User: How can a nanobody cover a site that mixes greasy leucine and methionine side chains with charges of both signs and exposed backbone? The target is a nonstructural protein from Microviridae sp., possibly one domain of it.

Target: MLVFTVRDAKAEAYMSPFYMKTRGEALRAFMDTVGNPDHLFSKHPEDYSLYALGAFDDSNGTFSLLQEPEFMGSAVDLVKPTA

Starting nanobody: QVQLVESGGGLVQPGGSLRLSCAASGSGYRIYLIGWYRQAPGEQRESVASMQGTGRTHYADSVKGRFTISRDNAKNTVALQMNSLKPEDTAVYYCHALIEARGEINEYWGQGTQVTVSS

Folding the sequences together gives this model.
């Protein structure tokens, strides 16, 4: 399992981590949330960015964390402007 | 099908410069993120620099101010300008992209190019 988080730039903090099988699945889930007009990511897209943190090996219960959070994309770049 | 091809690696002395290039082949896809990873012997692969489809860039702290990711002369081509190189920059550098095609987002990797910084 891969481990991801969202950074809130205004709070200068990372949110609770979550797990996905692939980076593509994590990006799609983030994009879907950004597309929800009632979600904070959609309301303040300049503040939120997706990061990868590493992996969790469910066969031995260990984390293999990246040396630093790895940037995957910002909500502001995923929001389509209204015509 | 999408292929990533990188070039520009080599041997350089500390303080020197190299320019890596990555070309993405094909059409009918959307690049969400494209950039560079590196892996030194005995270490995990790490992100170095990336560019979003909008052109916004991001850098690892260890390379900020020394490396610049940019679009090259050809469409769907990115380059990594590496200045003030240090021995700790020695690694295999991989081009990497998150690309959407046919409704799926997948990762694509180049074969890697060796960068060696040694006196």
């Amino acid at each position: 399992m891969l481990v991801f988080t969202v950074r809130d730039a205004k709070a200068e903090a990372y949110m609770s981590p979550f797990y996905m099988k692939t980076r593509g699945e994590a990006l799609r889930a983030f994009m879907d949330t950004v597309g929800n007009p009632d979600h904070l990511f959609s309301k303040h897209p300049e503040d939120y960015s997706l990061y990868a943190l590493g992996a969790f090996d469910d066969s031995n219960g260990t984390f293999s964390l990246l040396q630093e959070p790895e940037f995957m994309g910002s909500a502001v770049d995923l929001v389509k402007p209204t015509a | 099908q999408v292929q990533l091809v990188e070039s520009g690696g080599g041997l350089v002395q500390p303080g020197g410069s190299l320019r890596l290039s990555c070309a993405a082949s094909g059409s009918g896809y959307r690049i969400y993120l494209i950039g560079w990873y590196r892996q030194a012997p005995g270490e995990q692969r790490e992100s170095v620099a990336s560019m979003q489809g909008t052109g916004r860039t991001h850098y690892a702290d260890s390379v900020k101010g020394r490396f610049t990711i940019s679009r090259d002369n050809a469409k769907n081509t990115v380059a990594l300008q590496m200045n003030s190189l240090k021995p700790e920059d020695t690694a295999v550098y991989y081009c990497h992209a998150l690309i959407e095609a046919r409704g799926e987002i997948n990762e694509y990797w180049g074969q890697g190019t060796q960068v060696t910084v040694s006196s």

Reply: The starting binder lays CDR3 against a helix bearing the target's Arg23, Leu27 and Arg28, and CDR2 along the strand and loop from Phe71 to Asp77. CDR1 touches nonpolar side chains from both regions. Numbering is sequential along each chain, with no antibody scheme. All structures and outcomes here are computed predictions, not measurements. Each step makes swaps in the baseline, the best binder so far.

User: Is the binder improved by glutamine 52 to tyrosine with arginine 56 to asparagine?

Reply: It appears so, by a large predicted margin, and this becomes the baseline. In CDR2, Gln52 hydrogen-bonds to the target's Ser74 and Asp77. Tyr52 instead bonds to the backbone of target Met72 and adds packing on Met72 and Leu78. Asn56 replaces a salt bridge to target Asp77 with a hydrogen bond. This step alone cannot divide the credit.

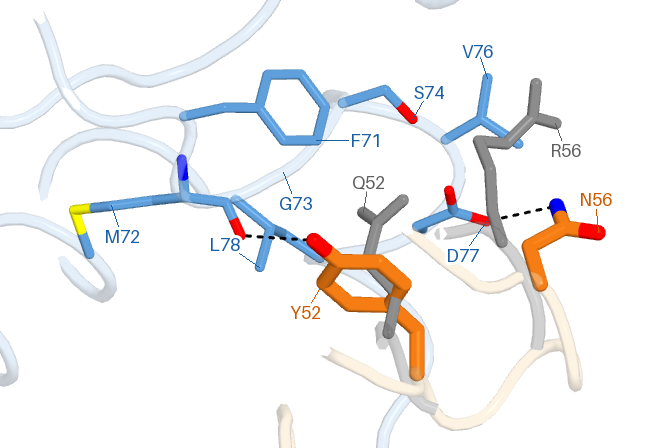
Glutamine 52 to tyrosine and arginine 56 to asparagine, with old side chains gray, new ones orange, and target residues including Met72, Asp77 and Leu78 blue. Only one of the repeated predictions is pictured each time, with dashes for its possible hydrogen bonds; the discussion ignores those that don't recur across predictions.

User: Does combining tyrosine 32 to phenylalanine, tyrosine 52 to histidine and leucine 98 to methionine reduce binding?

Reply: Yes, predicted binding falls sharply, so the baseline stays. The original residues cover the target's Leu27, Met31, Met72 and Leu78, among others. The variant cannot be placed reliably, leaving no new contacts to interpret.

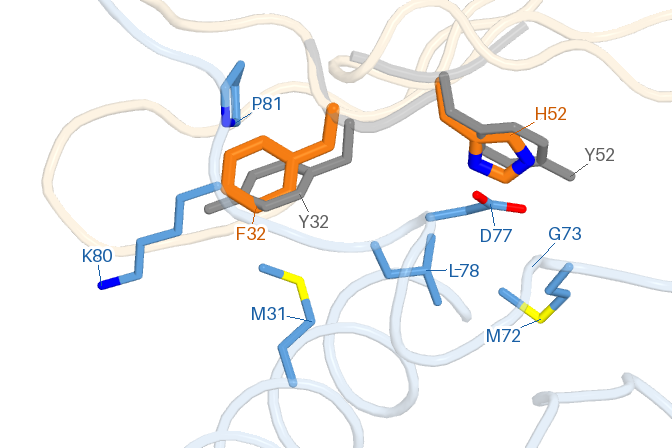
Tyrosine 52 to histidine and tyrosine 32 to phenylalanine, with target Met31, Met72 and Leu78.

User: How does histidine 58 to leucine alter recognition of the target?

Reply: Predicted recognition worsens greatly, and the swap is dropped. His58 in CDR2 rests on target Phe71, while the leucine variant finds no dependable binding position. A flat ring may suit that aromatic neighbour better than a branched chain.

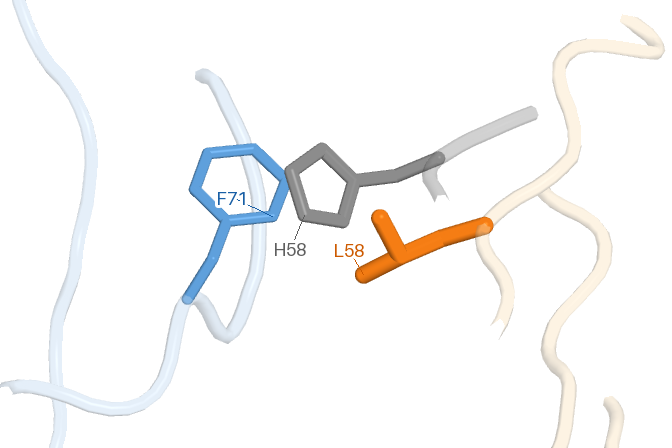
Histidine 58 to leucine, with target Phe71.

User: With arginine 30 to lysine, leucine 98 to aspartate and glutamate 107 to phenylalanine, would the binder lose grip?

Reply: Yes, its grip is expected to loosen, so none is kept. Lys30 still touches target Pro81, and the salt bridge to target Arg23 moves from binder position 107 to Asp98. Putting a charge against the target's nonpolar Leu27 may be costly, though that swap is not isolated.

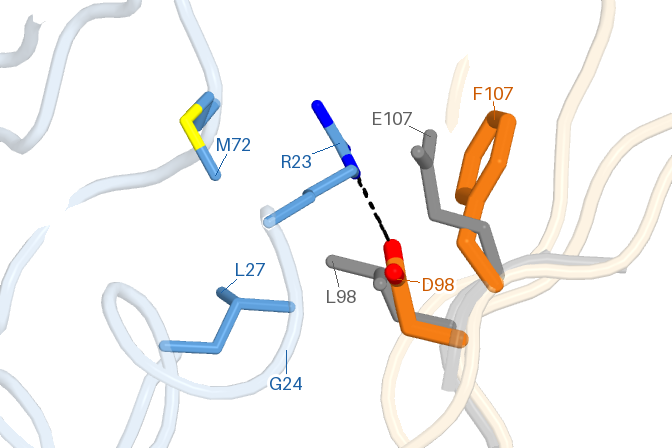
Leucine 98 to aspartate and glutamate 107 to phenylalanine, with target Arg23 and Leu27.

User: How does tyrosine 29 to threonine compare with the baseline?

Reply: It probably matches the baseline, which stays. Tyr29 in CDR1 only grazes target Ala83, and threonine makes no lasting contact, so there seems little to lose.

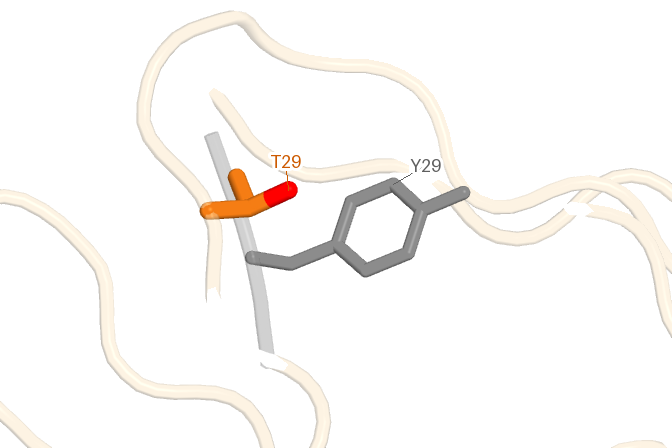
Tyrosine 29 to threonine, with no target residue near enough to draw.

User: Is binding lower or higher after arginine 30 to isoleucine and glutamate 107 to aspartate?

Reply: Higher, as modelled, and both carry forward. Ile30 keeps the contact with target Pro81, while Asp107 lies against target Arg23 without the former salt bridge. The binder's Tyr32 also reaches target Val79 and Lys80. Better seating of CDR1 may explain the gain, but neither swap can be credited alone.

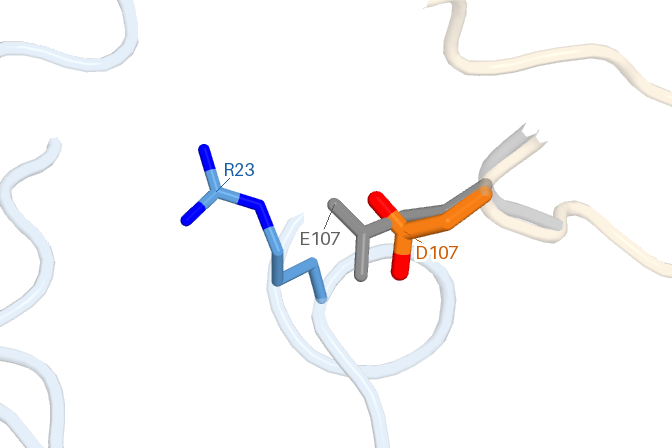
Glutamate 107 to aspartate, with target Arg23.

User: Is the binder improved by tyrosine 32 to phenylalanine with glycine 103 to arginine?

Reply: It appears not; predicted binding worsens, and the baseline stands. Phe32 touches the same target residues as tyrosine, and Arg103 keeps the backbone hydrogen bond to target Arg28, so the contacts do not explain it. Losing a hydroxyl or adding positive charge near that arginine could matter.

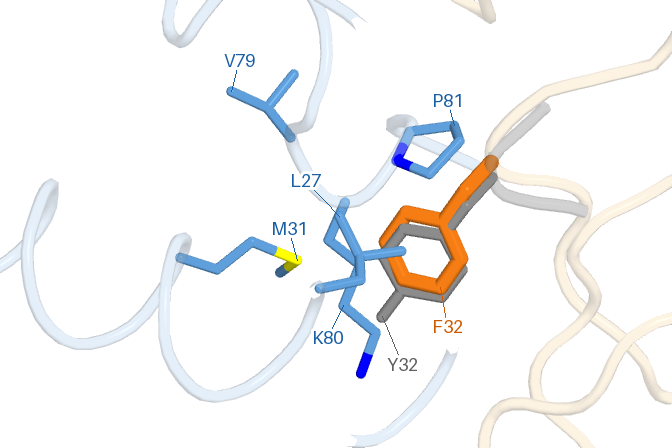
Tyrosine 32 to phenylalanine, with target Leu27, Met31 and Val79 to Pro81.

User: Does glutamate 100 to alanine reduce binding?

Reply: Yes, computed binding drops steeply, so glutamate stays. Glu100 in CDR3 forms a salt bridge with target Arg28, whereas alanine holds nothing. Since this is the only swap, the charge pair looks important.

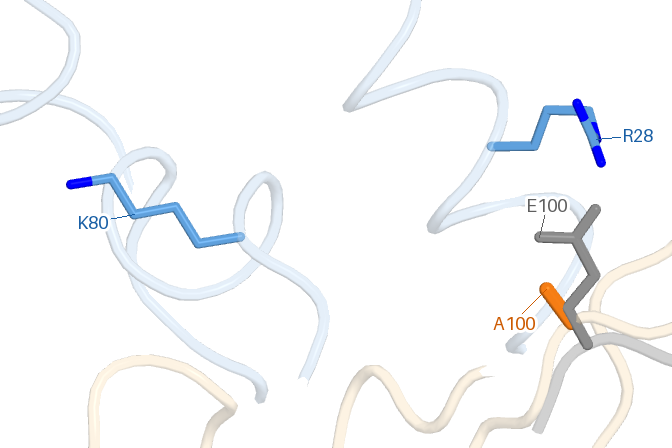
Glutamate 100 to alanine, with target Arg28 and Lys80.

User: How do isoleucine 31 to leucine, tyrosine 52 to arginine and glutamate 100 to lysine alter recognition?

Reply: Modelled recognition is far worse, and all are discarded. Ile31 only brushes target Pro81, while Leu31 hydrogen-bonds through its backbone to target Thr82. Arg52 keeps the bond to target Met72 but leaves Gly73 and Leu78. Lys100 loses the bridge to target Arg28, which, judging by alanine, could suffice to explain the fall.

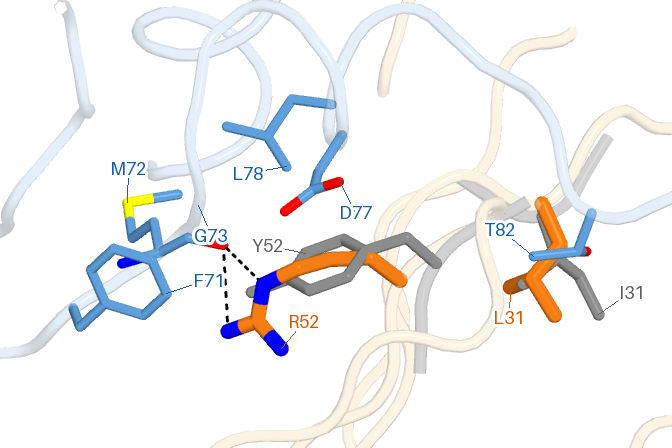
Tyrosine 52 to arginine and isoleucine 31 to leucine, with target Met72, Asp77 and Thr82.

User: Would an isoleucine 105 to serine variant lose grip?

Reply: No, its predicted grip is about the same, and the baseline is unchanged. Ile105 in CDR3 covers target Gly24, Leu27 and Arg28; serine keeps only Arg28, adding a backbone hydrogen bond to it. The binder shifts, losing some CDR1 contacts but bringing its Leu33 onto target Leu27 and its Tyr37 onto target Arg23, which may compensate.

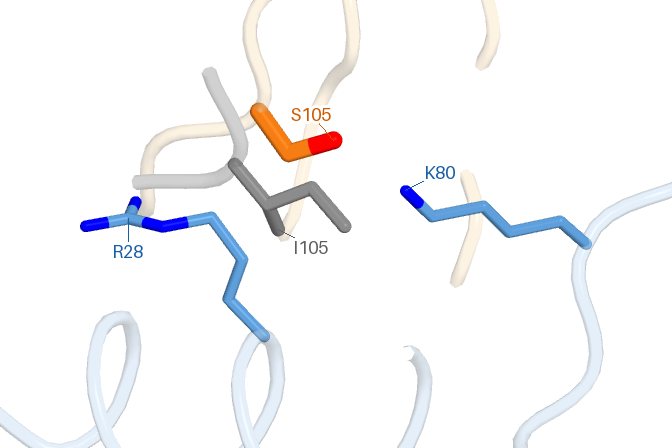
Isoleucine 105 to serine, with the old binder overlaid on the new pose beside target Arg28 and Lys80.

User: Evaluate leucine 98 to isoleucine against the baseline.

Reply: It probably underperforms, so leucine remains. Ile98 in CDR3 keeps target Arg23 and Leu27 and adds Gly24. However, the binder's Glu100 loses its salt bridge and its Ile105 leaves target Leu27. Branching nearer the backbone may disturb the rest of the loop.

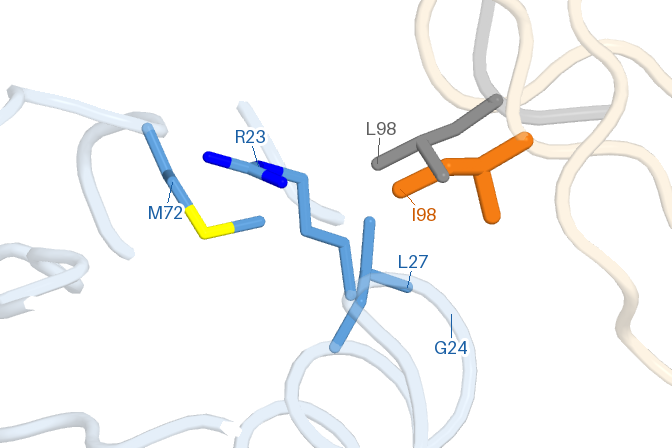
Leucine 98 to isoleucine, with target Arg23, Gly24 and Leu27.

User: Is binding lower or higher after histidine 58 to arginine and isoleucine 105 to valine?

Reply: Much lower in the prediction, and neither is kept. Arg58 still meets target Phe71, but Val105 retains only target Arg28, and framework contacts with target Leu65 and Glu70 disappear. Because serine is tolerated at 105, suspicion falls on Arg58, without proof.

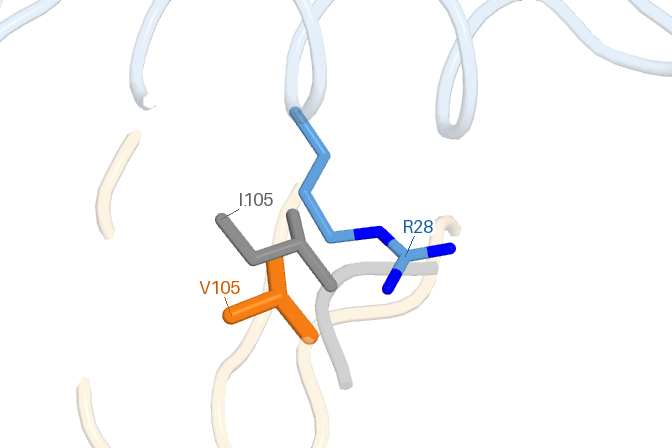
Isoleucine 105 to valine, with the old binder overlaid on the new pose beside target Arg28.

User: Is the binder improved by alanine 101 to valine?

Reply: It appears so; predicted binding improves, and Val101 joins the baseline. Neither residue at this CDR3 position makes lasting contact with the target, so the contacts leave the gain unexplained.

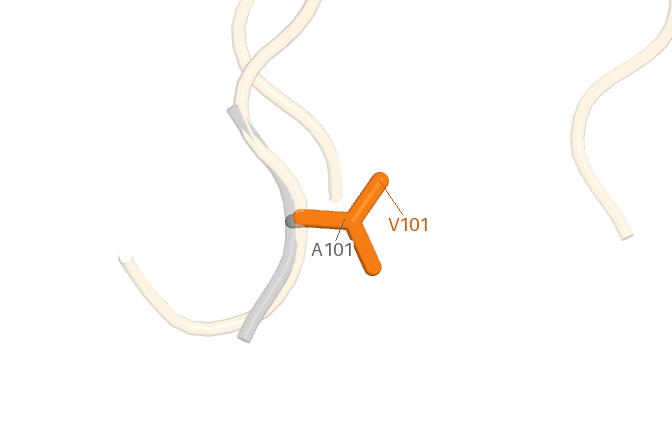
Alanine 101 to valine, with no target residue near enough to draw.

User: Does tyrosine 29 to phenylalanine reduce binding?

Reply: No, modelled binding holds, and the baseline keeps tyrosine. Neither ring settles against the target, consistent with the earlier indifference to threonine here.

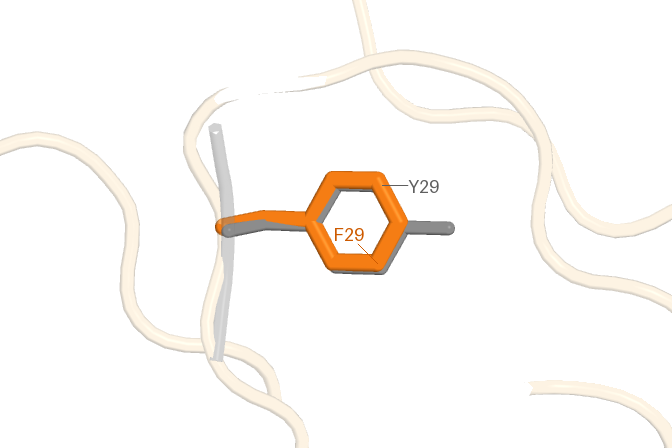
Tyrosine 29 to phenylalanine, with no target residue within drawing range.

User: How do threonine 54 to arginine and isoleucine 105 to tyrosine alter recognition?

Reply: Predicted recognition worsens greatly, so both are dropped. The binder's Thr54 hydrogen-bonds to target Asp77, and its Ile105 lies on the target helix. The bulkier replacements might crowd these spots, but no trustworthy complex emerges to show it.

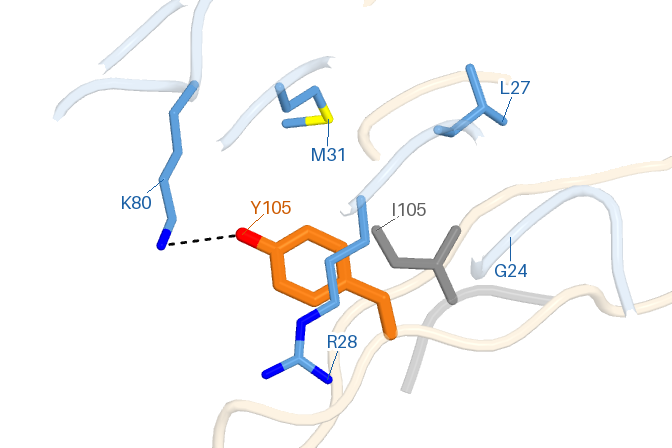
Isoleucine 105 to tyrosine, with target Gly24, Leu27 and Arg28.

User: Would changing tyrosine 52 to glutamine, the starting residue, loosen the grip?

Reply: Yes, the expected grip is far looser, and tyrosine stays. Glutamine regains hydrogen bonds to target Ser74 and Asp77 but gives up Met72 and Leu78, while CDR1 loses contacts along target Val79 to Pro81. This isolates position 52 and suggests that tyrosine supplies much of the first step's gain.

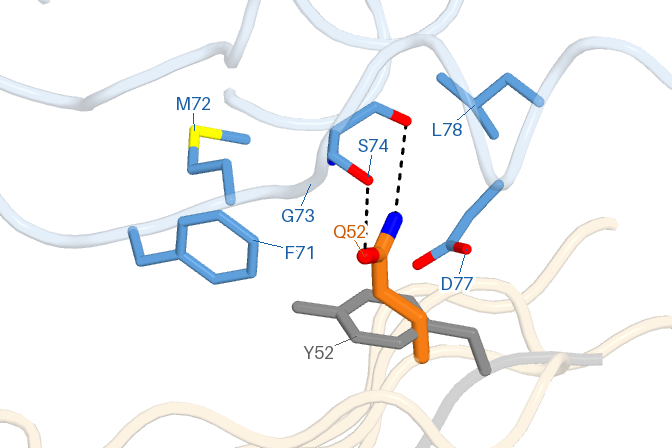
Tyrosine 52 to glutamine, with target Met72, Ser74, Asp77 and Leu78.

User: Is binding lower or higher after glycine 28 to aspartate, isoleucine 30 to leucine and leucine 33 to isoleucine?

Reply: Higher, by prediction, and these CDR1 swaps enter the baseline. Leu30 reaches target Lys80 as well as Pro81, and Ile33 rests on target Leu78, which Leu33 only skims. The binder's Asp28, like the glycine, has no stable partner. Snugger packing plausibly helps, though the contributions cannot be separated.

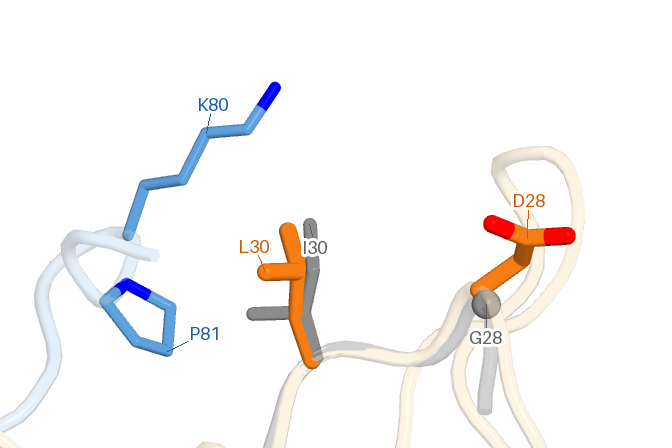
Isoleucine 30 to leucine and glycine 28 to aspartate, with target Lys80 and Pro81.

User: Is the binder improved by tyrosine 52 to leucine?

Reply: It appears not; predicted binding is far worse, so tyrosine remains. Leucine still touches target Gly73, Asp77 and Leu78, but loses both the packing on Met72 and the bond to its backbone. Nonpolar bulk alone seems insufficient here.

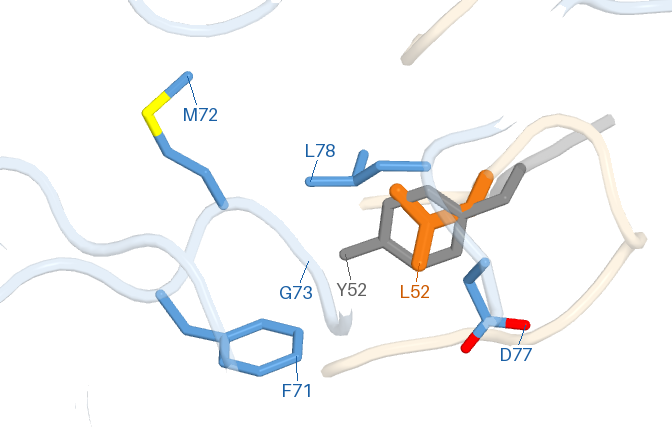
Tyrosine 52 to leucine, with target Met72, Gly73, Asp77 and Leu78.

User: Does threonine 54 to isoleucine reduce binding?

Reply: Yes, computed binding falls sharply, and threonine is kept. Thr54 in CDR2 sits against target Asp77 and hydrogen-bonds to it. Isoleucine merely grazes target Val79, and some CDR1 packing is lost too. The carboxylate probably needs a hydrogen-bond donor, which isoleucine's side chain lacks.

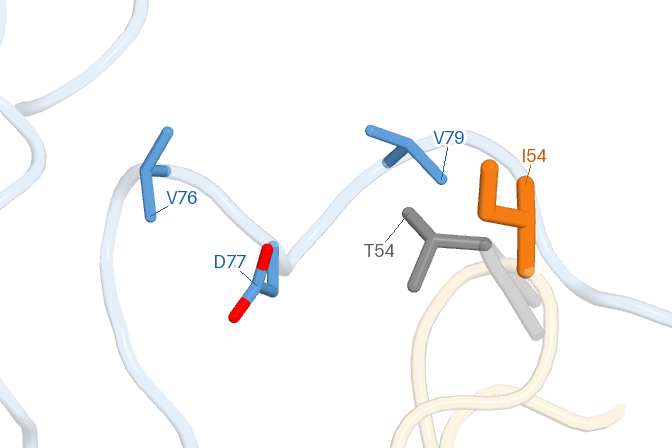
Threonine 54 to isoleucine, with target Val76, Asp77 and Val79.

User: Which design is best overall?

Reply: The current baseline, predicted to bind far better than the start. Its new residues are Asp28, Leu30, Ile33, Tyr52, Asn56, Val101 and Asp107.

Final nanobody: QVQLVESGGGLVQPGGSLRLSCAASGSDYLIYIIGWYRQAPGEQRESVASMYGTGNTHYADSVKGRFTISRDNAKNTVALQMNSLKPEDTAVYYCHALIEVRGEINDYWGQGTQVTVSS

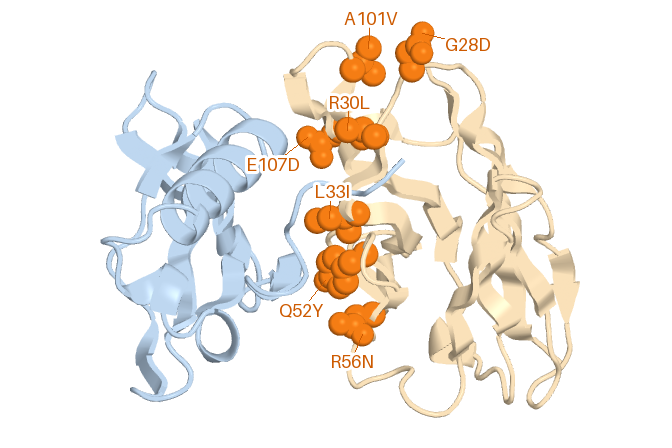
The whole final complex, with the target pale blue, the binder pale orange and side chains that differ from the start as orange spheres.

User: What does this target want from a binder?

Reply: The predictions most clearly favor the binder's Tyr52, whose ring and hydroxyl combine packing with a bond to the backbone of target Met72; Thr54, a small donor for target Asp77; His58, a ring against target Phe71; and Glu100, an acid for target Arg28. They also prefer leucine to isoleucine at binder position 98, against target Arg23 and Leu27.

Less certainly, since the swaps come in groups, they favor the binder's Tyr32 spanning the target's helix and loop, with nonpolar Leu30 and Ile33 against that loop. Val101 helps for no visible reason, while binder position 29 is permissive and 105 accepts serine.

They argue against replacing Tyr52 or His58, removing the donor at 54, or removing or reversing the charge at 100. Salt bridges are best judged individually: those from binder positions 56 and 107 vanish in steps that improve predicted binding, whereas every variant that loses the one to target Arg28 fares worse.